A nanobody against a Dabb family protein

The surface covered by the binder, a 116-residue nanobody, combined a helical stretch, part of a β-sheet and a connecting loop. It belonged to a Dabb family protein from the Bacteroidota/Chlorobiota group, and the sequence used may represent one domain of that protein.

Target sequence: MGFSFLKQPLMLRHIVLFKFSDSSDKDEVAAHLKNLLDNLLDKIPELKGMEVGLNISTRPSAFDIVLTADFDDENGLNAYRVHPEHKKVLDYLEGKTEKSAVVDYFI

Starting nanobody: EVQLVESGGGLVQAGGSLRLFCAASGFIFSNTDAAWLRQAPGKRREWVALIFTDGNTYYADSVKDRFTISRDNAKNTVSLQMNSLKPEDTAIYFCARFEDDIFQLWGQGTQVTVSS

Co-folded model of the target and the binder:
């Protein structure tokens, strides 16, 4: 409660982009993946924030979806990556991605 | 050219052991997280073991305490020691990089068949 403008603990921000394979229905895959990822926030204690954006750009360089996930540290990120609920997302994505990119940084 | 090649599969009796190998070419395997996955007939591919670049390992419940994943950085390989094999372990086994929260760069797989 109240205003806090002093030092706050660093958070680890984990950003991943996916481009789906052309054999997939990209709109349906993106929407379903967003739903799966959004539902993780209530299931994985180490996951402190999750925002999933669906691409609207038609540029050749555009990816199809972005997730922005926040953790207290790398231990939290690693716990998320191996969590049984996250495994369900991995199972869904198998065979559906053409490429990905990642940026991790402290905020 | 970047690729992964699995080997070491075969036919083994239940209760037996087998060791699988995954050789990487075109990149340094120790710089990436790695996984073994398997696909039984008529089932989805599932991961069974993970090894992170820091050496930490993780296992699916179905293989915990029976399978061991390890690295050999000098040979640029990842291996899977499988003990106390059961008929349910029959599958094609694949190795993969675990990068960007997804599994990437699959080998052709190696067949493991466990007979009663």
């Amino acid at each position: 409660m109240g205003f806090s403008f002093l030092k706050q603990p660093l958070m680890l921000r984990h950003i991943v982009l996916f481009k789906f394979s052309d054999s997939s229905d990209k709109d349906e895959v993106a929407a379903h993946l967003k739903n799966l990822l959004d539902n993780l926030l209530d299931k994985i204690p180490e996951l402190k924030g999750m925002e999933v954006g669906l691409n609207i750009s038609t540029r050749p360089s555009a990816f199809d979806i972005v997730l922005t996930a926040d953790f207290d540290d790398e231990n939290g990120l690693n716990a998320y990556r191996v969590h049984p609920e996250h495994k369900k997302v991995l199972d869904y994505l198998e065979g559906k991605t053409e490429k990905s990119a990642v940026v991790d940084y402290f905020i | 050219e970047v690729q992964l090649v699995e080997s070491g599969g075969g036919l083994v009796q239940a209760g037996g052991s087998l060791r699988l190998f995954c050789a990487a070419s075109g990149f340094i395997f120790s710089n990436t997280d790695a996984a073994w996955l398997r696909q039984a007939p008529g089932k989805r591919r599932e991961w069974v073991a993970l090894i992170f670049t820091d050496g930490n390992t993780y296992y699916a419940d179905s293989v915990k305490d029976r399978f061991t994943i390890s690295r050999d950085n000098a040979k640029n390989t990842v291996s899977l020691q499988m003990n106390s094999l059961k008929p349910e372990d029959t599958a094609i086994y694949f190795c993969a990089r675990f990068e960007d929260d997804i599994f990437q760069l699959w080998g052709q797989g190696t067949q493991v068949t466990v007979s009663s």

Residues were numbered sequentially along each chain, without an antibody numbering scheme. The target's helices presented Asn78, Arg81, Val82, Lys87 and Leu90, its strands His14, Phe18, Ser100 and Val102, and its loop Glu94 and Thr97. In the starting complex, the binder's CDR1, CDR2 and framework lay mainly against the helices, while CDR3 reached across to the strands.

Computation, not experiment, supplied every structure and binding outcome described here. Each round edited the running best, initially the starting nanobody, and was judged against it.

Round 1. Changing isoleucine 102 to leucine in CDR3 was predicted to destabilize the complex. Ile102 had rested against the target's Phe18 and Thr97, whereas the variant could not be placed reliably on the target. The two side chains differ only in branching, and the contacts offered no explanation. The starting design remained the running best.

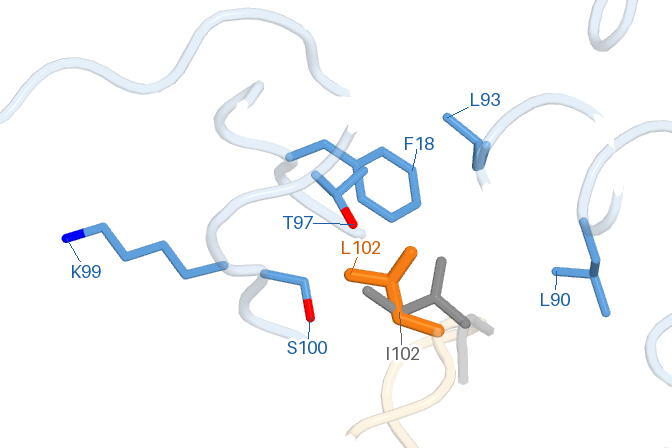
Isoleucine 102 to leucine near target Phe18, Thr97 and Ser100, with the old side chain in gray, the new one in orange and target residues in blue. Throughout, dashed lines are the polar contacts of just the one model drawn; only those that persist from model to model count as bonds in the text.

Round 2. Isoleucine 28 to threonine in CDR1 and phenylalanine 98 to tyrosine in CDR3 were together expected to enhance affinity. Position 28 made no lasting contact in either form. Tyr98 kept the ring's packing against the target's Arg81 and Leu90 and added hydrogen bonding with Arg81, including to its backbone, although the binder's Gln104 lost a bond to target Ser100. A hydroxyl anchoring an already seated ring was a plausible cause, but was not tested alone. Both edits were carried forward.

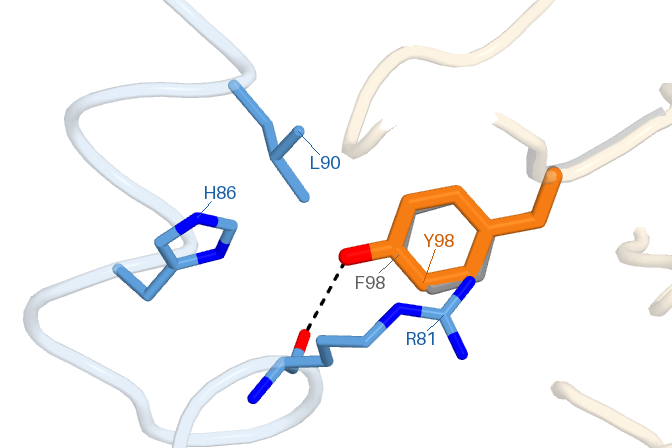
Phenylalanine 98 to tyrosine beside target Arg81, His86 and Leu90.

Round 3. Asparagine 31 to aspartate in CDR1, with aspartate 100 to glycine and isoleucine 102 to leucine in CDR3, was predicted to stabilize the complex. Position 31 stayed out of steady contact. Gly100 gave up the aspartate's packing on target Ser100, Ala101 and Val102 but hydrogen-bonded to Ser100 through its backbone. Ile102 had by then touched only target Phe18, while Leu102 also reached Thr97, Lys99 and Ser100. The binder's Phe52 gained contact with target Arg81. Given round 1, the leucine's effect apparently depended on its surroundings, with a flexible glycine perhaps letting the loop settle. All three edits were kept.

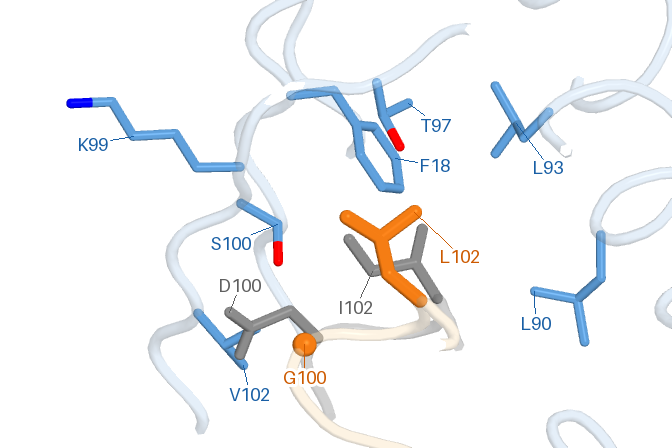
Isoleucine 102 to leucine and aspartate 100 to glycine near target Phe18, Thr97, Ser100 and Val102.

Round 4. Aspartate 33 to glutamine in CDR1, leucine 50 to isoleucine in CDR2 and glycine 100 to tryptophan were predicted to be severely damaging. No dependable binding mode emerged. The glutamine lacked the charge for a salt bridge with target Arg81, the isoleucine reshaped a contact with target Val82, and the tryptophan added bulk beside the target's strand. Any of these could have contributed, and the edits were discarded.

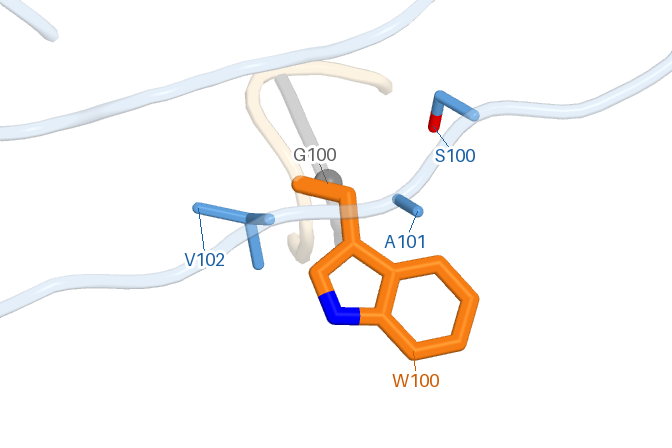
Glycine 100 to tryptophan beside target Ser100, Ala101 and Val102.

Round 5. With tyrosine 98 to phenylalanine and glutamine 104 to phenylalanine, both in CDR3, expected affinity fell sharply. The binder's position became uncertain. The first edit removed the hydroxyl near the target's Arg81 backbone, and the second put a ring where glutamine had only grazed target Ser100. Because the starting design had accommodated Phe98, the missing hydroxyl seemed an incomplete explanation. Neither edit was retained.

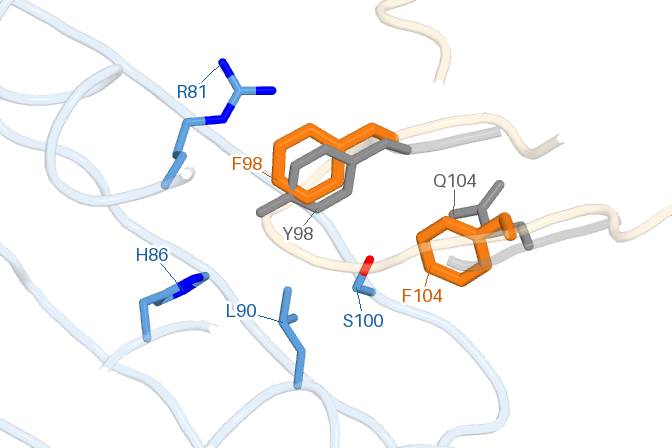
Tyrosine 98 to phenylalanine and glutamine 104 to phenylalanine, with target Arg81, Leu90 and Ser100.

Round 6. Tyrosine 98 to valine, made alone, was predicted to destabilize the complex greatly. The variant had no well-defined placement. Valine was probably too short to span the target's Arg81 and Leu90 as either aromatic ring had, and its side chain could not hydrogen-bond. Tyr98 stayed.

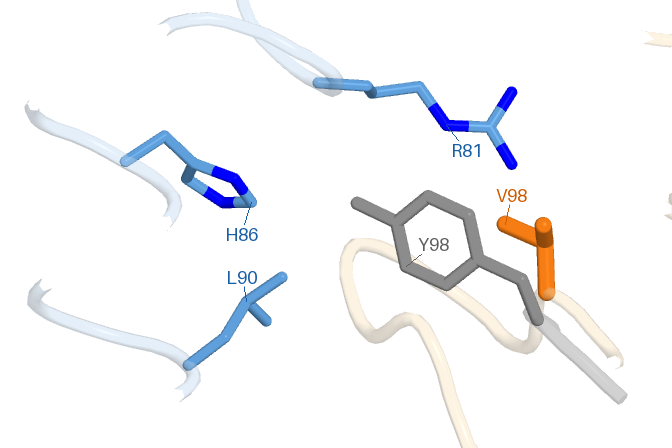
Tyrosine 98 to valine beside target Arg81, His86 and Leu90.

Round 7. Glutamine 104 to asparagine was predicted to be advantageous. The shorter amide withdrew from its marginal contact with target Ser100. In the framework, Arg45 gained a backbone hydrogen bond to target Lys87, while Glu46 lost its salt bridge to that lysine. The binder's Leu50 and Phe52 also lost packing on target Val82 and Arg81, respectively. These shifts did not readily explain the gain, but Asn104 entered the running best.

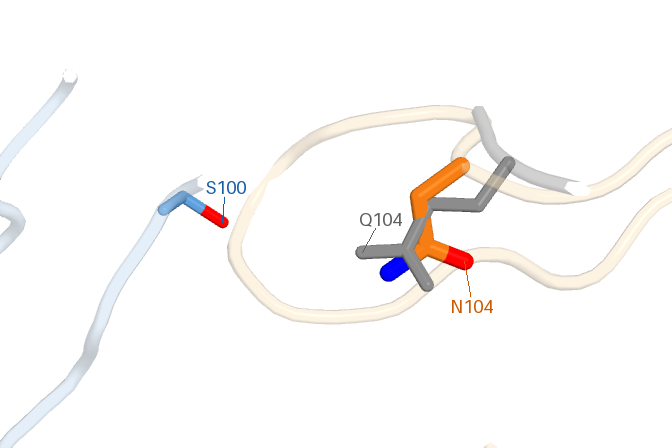
Glutamine 104 to asparagine near target Ser100.

Round 8. Tyrosine 98 to phenylalanine, glycine 100 to proline and leucine 102 to isoleucine were expected to reduce affinity. Phe98 kept its packing but lost the hydrogen bond to the target's Arg81 backbone. Pro100 lay against target Val16, Ser100 and Val102, and its backbone bonded to Arg81 instead of Ser100. Ile102 traded target Leu93 and Ser100 for Leu90. The binder's Asp101 shifted its packing from target Val16 to Arg81, and its Asp54 approached the like-charged target Glu74. The new packing apparently did not offset these changes, and the set was dropped.

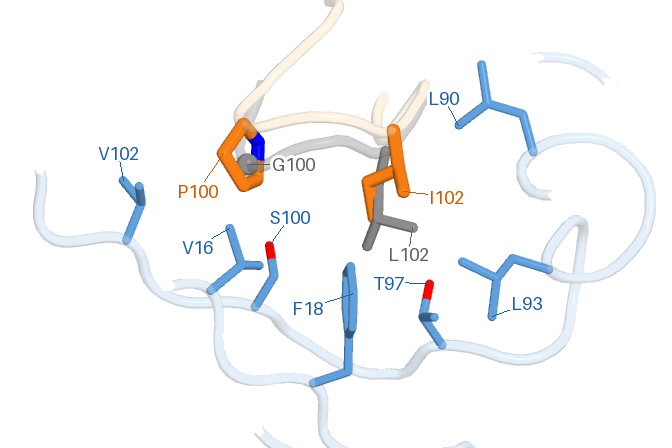
Leucine 102 to isoleucine and glycine 100 to proline among target Val16, Phe18, Leu93 and Ser100.

Round 9. Tyrosine 58 to lysine in CDR2, glycine 100 to aspartate and leucine 102 to valine were predicted to be highly damaging. Lys58 still lay on target Val82, and Asp100 bonded to target Ser100 and touched Val102. The binder's Val102, however, reached only target Phe18, losing Leu93, Thr97 and Ser100, and its Asp101 moved from packing on target Val16 to His14. An underfilled patch around Phe18 was one likely cost. The running best was unchanged.

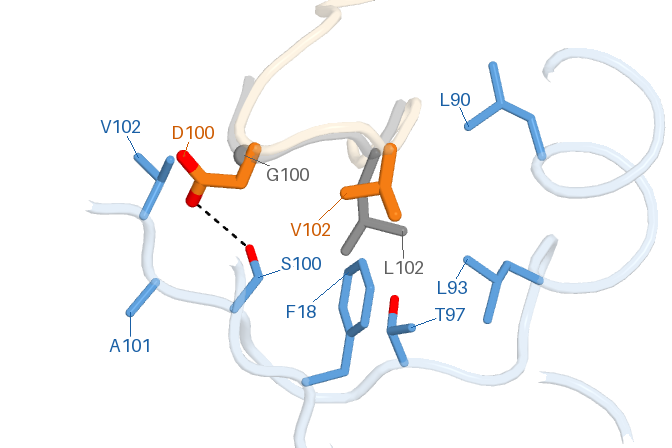
Leucine 102 to valine and glycine 100 to aspartate near target Phe18, Leu93, Thr97 and Ser100.

Round 10. Aspartate 33 to serine and tyrosine 58 to leucine were expected to reduce affinity substantially. The pair left no trustworthy model of the complex. Serine could not supply the negative charge that had paired with target Arg81, and leucine replaced the broad ring lying on target Val82. The two effects could not be separated, and both edits were set aside.

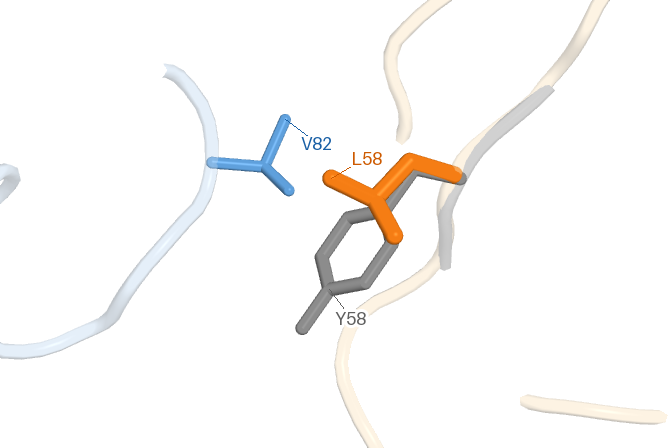
Tyrosine 58 to leucine beside target Val82, with the variant laid onto the earlier design's pose.

Round 11. Tyrosine 58 to valine and tyrosine 98 to threonine were predicted to destabilize the complex severely. The binder found no convincing orientation after losing the rings that had covered the target's Val82, Arg81 and Leu90. Threonine retained a hydroxyl, but probably on too short a side chain to reach the Arg81 backbone, and a similarly sized residue had been enough to cause a large loss in round 6. Both tyrosines were kept.

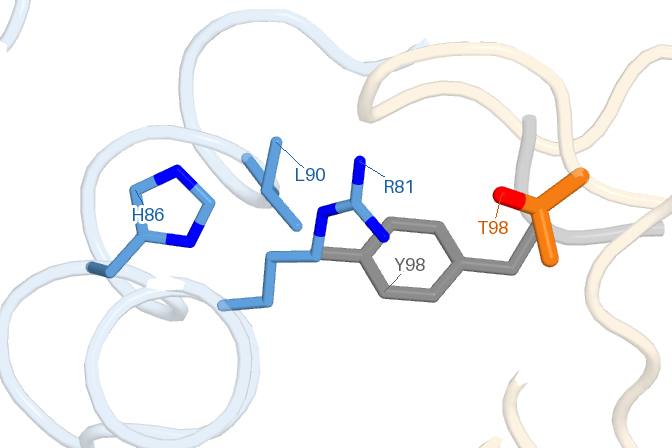
Tyrosine 98 to threonine beside target Arg81, His86 and Leu90.

Round 12. For aspartate 33 to asparagine and aspartate 101 to tyrosine in CDR3, the predicted effect was very damaging. The docking arrangement was unresolved. Both aspartates had formed salt bridges with target Arg81, and Asp101 had also hydrogen-bonded to target His14 and touched Val16. Leaving the arginine without either acidic partner was a reasonable explanation, though the tyrosine's bulk may have added to it. The edits were rejected.

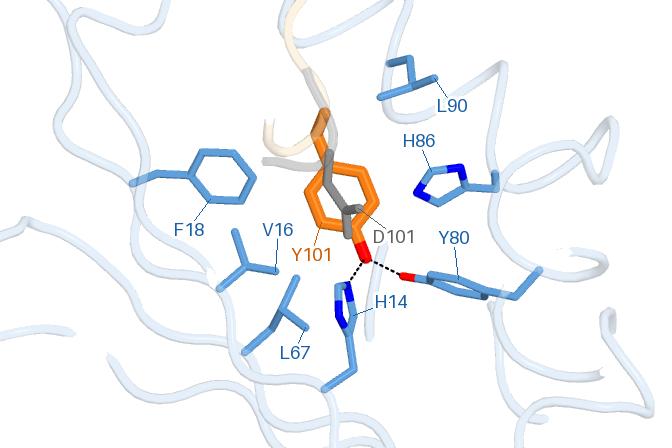
Aspartate 101 to tyrosine among target His14, Val16, Tyr80 and His86.

Round 13. Phenylalanine 52 to tyrosine in CDR2, glycine 100 to tyrosine and leucine 102 to phenylalanine were expected to reduce affinity greatly. No reliable interface could be assigned. Phe52 had rested on the target's Asn78 and Val82, while Gly100 and Leu102 had fitted against its strands. Two new rings may have crowded CDR3, although the hydroxyl at position 52 could not be excluded as a cause. None was carried forward.

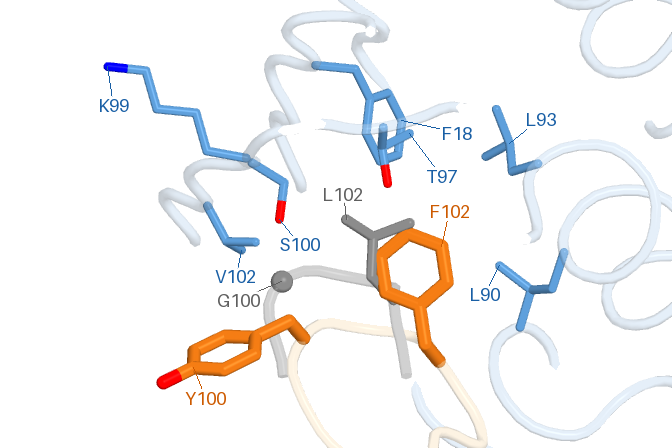
Leucine 102 to phenylalanine and glycine 100 to tyrosine near target Phe18, Thr97, Ser100 and Val102.

Round 14. Phenylalanine 52 to lysine and aspartate 101 to tryptophan were predicted to be strongly destabilizing. The model did not settle on a binding geometry. Lysine put a positive charge near target Val82, not far from Arg81, and tryptophan replaced the small carboxylate linking target Arg81 and His14. Both plausibly suited this basic patch poorly, and the running best stood.

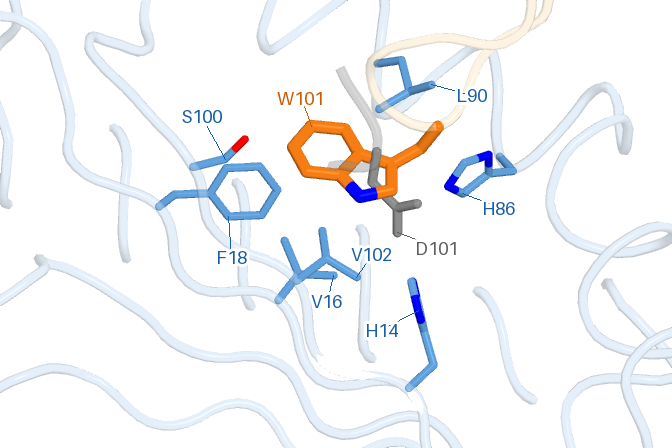
Aspartate 101 to tryptophan among target His14, Val16, Phe18 and His86.

Round 15. Aspartate 54 to serine and asparagine 56 to aspartate, both in CDR2, were expected to enhance affinity. Asp54 had only brushed target Asn78, and neither new residue made a persistent contact, so direct interactions did not account for the result. Moving the negative charge may have eased repulsion from target Glu74, which Asp54 had approached in round 8, but this was conjecture. Both edits were adopted.

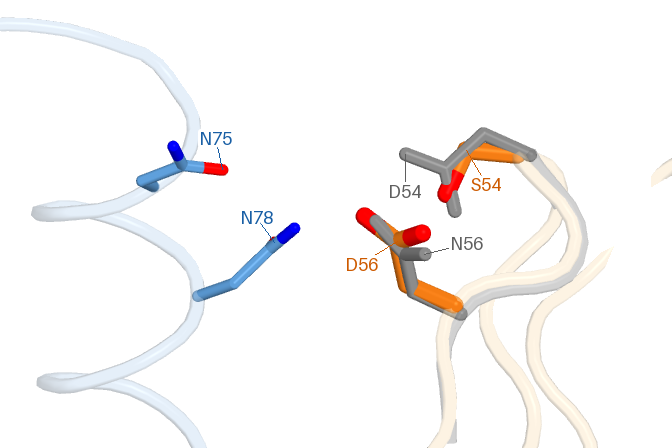
Aspartate 54 to serine and asparagine 56 to aspartate near target Asn75 and Asn78.

Round 16. Tyrosine 58 to glycine and leucine 102 to threonine were predicted to destabilize the complex markedly. Gly58 scarcely met target Val82. Thr102 kept target Phe18 and Ser100, adding a hydrogen bond to the latter, but lost Leu93 and Thr97. The binder's Arg45 and Tyr98 lost their hydrogen bonds to target Lys87 and Arg81. Its Glu46 regained a salt bridge with Lys87, but Glu46 and Arg44 came near like charges on target Asp91 and Lys96. The new polar contacts seemingly could not replace the lost packing, and the pair was dropped.

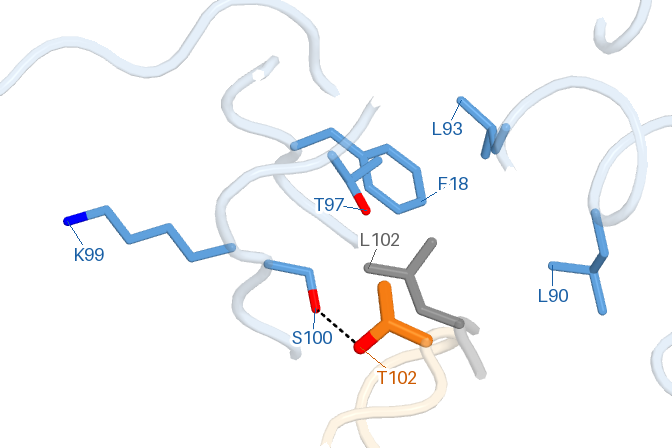
Leucine 102 to threonine among target Phe18, Leu93, Thr97 and Ser100.

Round 17. The single edit aspartate 101 to threonine was expected to reduce affinity steeply. Thr101 touched only target His86, giving up the salt bridge to Arg81, the hydrogen bond to His14 and the packing on Val16. Its neighbors Gly100 and Leu102 both lost target Ser100, with the glycine's backbone bonding to Arg81 instead. This suggested that the carboxylate both paired with the target and held CDR3 in register. Asp101 was retained.

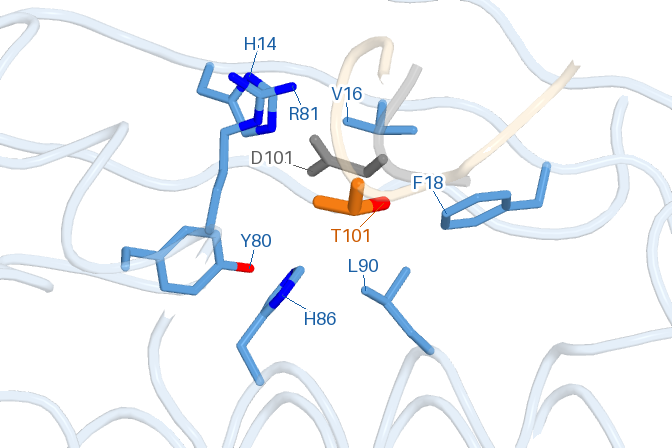
Aspartate 101 to threonine among target His14, Val16, Arg81 and His86.

Round 18. Glycine 100 to phenylalanine and leucine 102 to methionine were predicted to be heavily damaging. Phe100 preserved the backbone bond to target Ser100 and added packing on Ser100, Ala101 and Val102. Met102 lay on target Lys99 and Ser100, having left Phe18, Leu93 and Thr97. Extra contact along the strand appeared a poor exchange for that largely hydrophobic patch. Neither edit was kept.

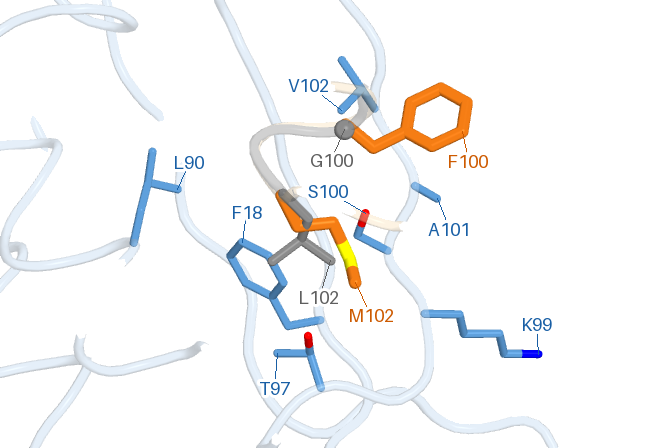
Leucine 102 to methionine and glycine 100 to phenylalanine near target Phe18, Lys99, Ser100 and Val102.

Round 19. Tyrosine 58 to leucine and leucine 102 to alanine were expected to reduce affinity by a wide margin. The binder could not be positioned with confidence. Both edits shrank side chains that had covered nonpolar target surface, at Val82 and around Phe18 and Leu93, which probably left too little packing. They were discarded.

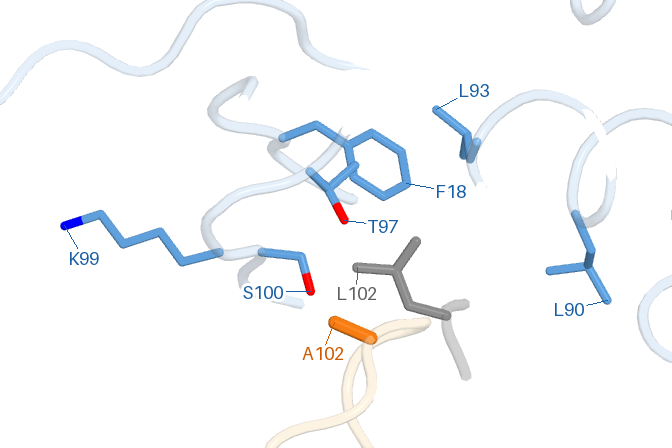
Leucine 102 to alanine among target Phe18, Leu93, Thr97 and Ser100.

The best design overall was that of round 15, carrying Thr28, Asp31, Ser54, Asp56, Tyr98, Gly100, Leu102 and Asn104. It was predicted to form a far more stable complex than the starting nanobody, with a confidently modelled interface.

Final nanobody: EVQLVESGGGLVQAGGSLRLFCAASGFTFSDTDAAWLRQAPGKRREWVALIFTSGDTYYADSVKDRFTISRDNAKNTVSLQMNSLKPEDTAIYFCARYEGDLFNLWGQGTQVTVSS

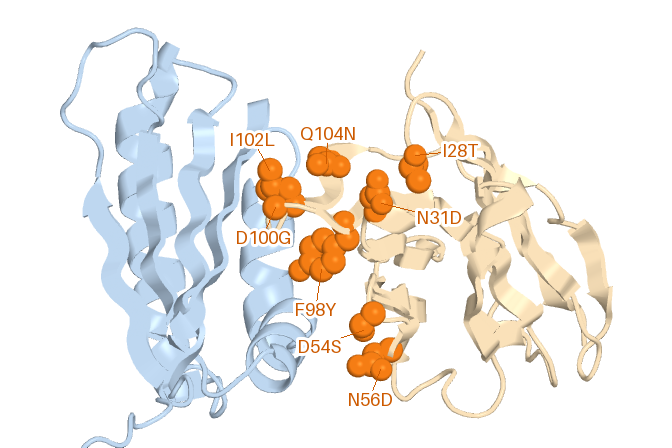
The whole final complex, with the target in pale blue, the binder in pale orange and side chains that differ from the start as orange spheres.

The predictions favored a binder that surrounded the target's Arg81. Binder position 101 called for an aspartate bridging Arg81 and His14, and position 98 for an aromatic ring across Arg81 and Leu90, preferably tyrosine. Single edits supported both the aspartate and the ring. The binder's Asp33 supplied a second salt bridge, and all three neutral replacements fared badly, though always alongside other edits.

On the strand side, the predictions favored glycine at binder position 100 together with leucine at 102, which covered target Phe18, Leu93, Thr97 and Ser100, and the short asparagine at 104. Along the helices, the binder's Phe52 lay on target Asn78, Tyr58 on Val82, Trp47 on Val82 and Lys87, and Phe103 on Leu90. Framework Arg44 and Arg45 paired with target Asp91 and Glu94, although these two positions, like 47 and 103, were never varied.

The predictions argued against removing the acidic partners of target Arg81 and against small residues at binder position 98. Less conclusively, since the edits came in groups, they also disfavored losing the ring at binder position 58, placing bulk at 100, and making 102 shorter, polar or larger than leucine.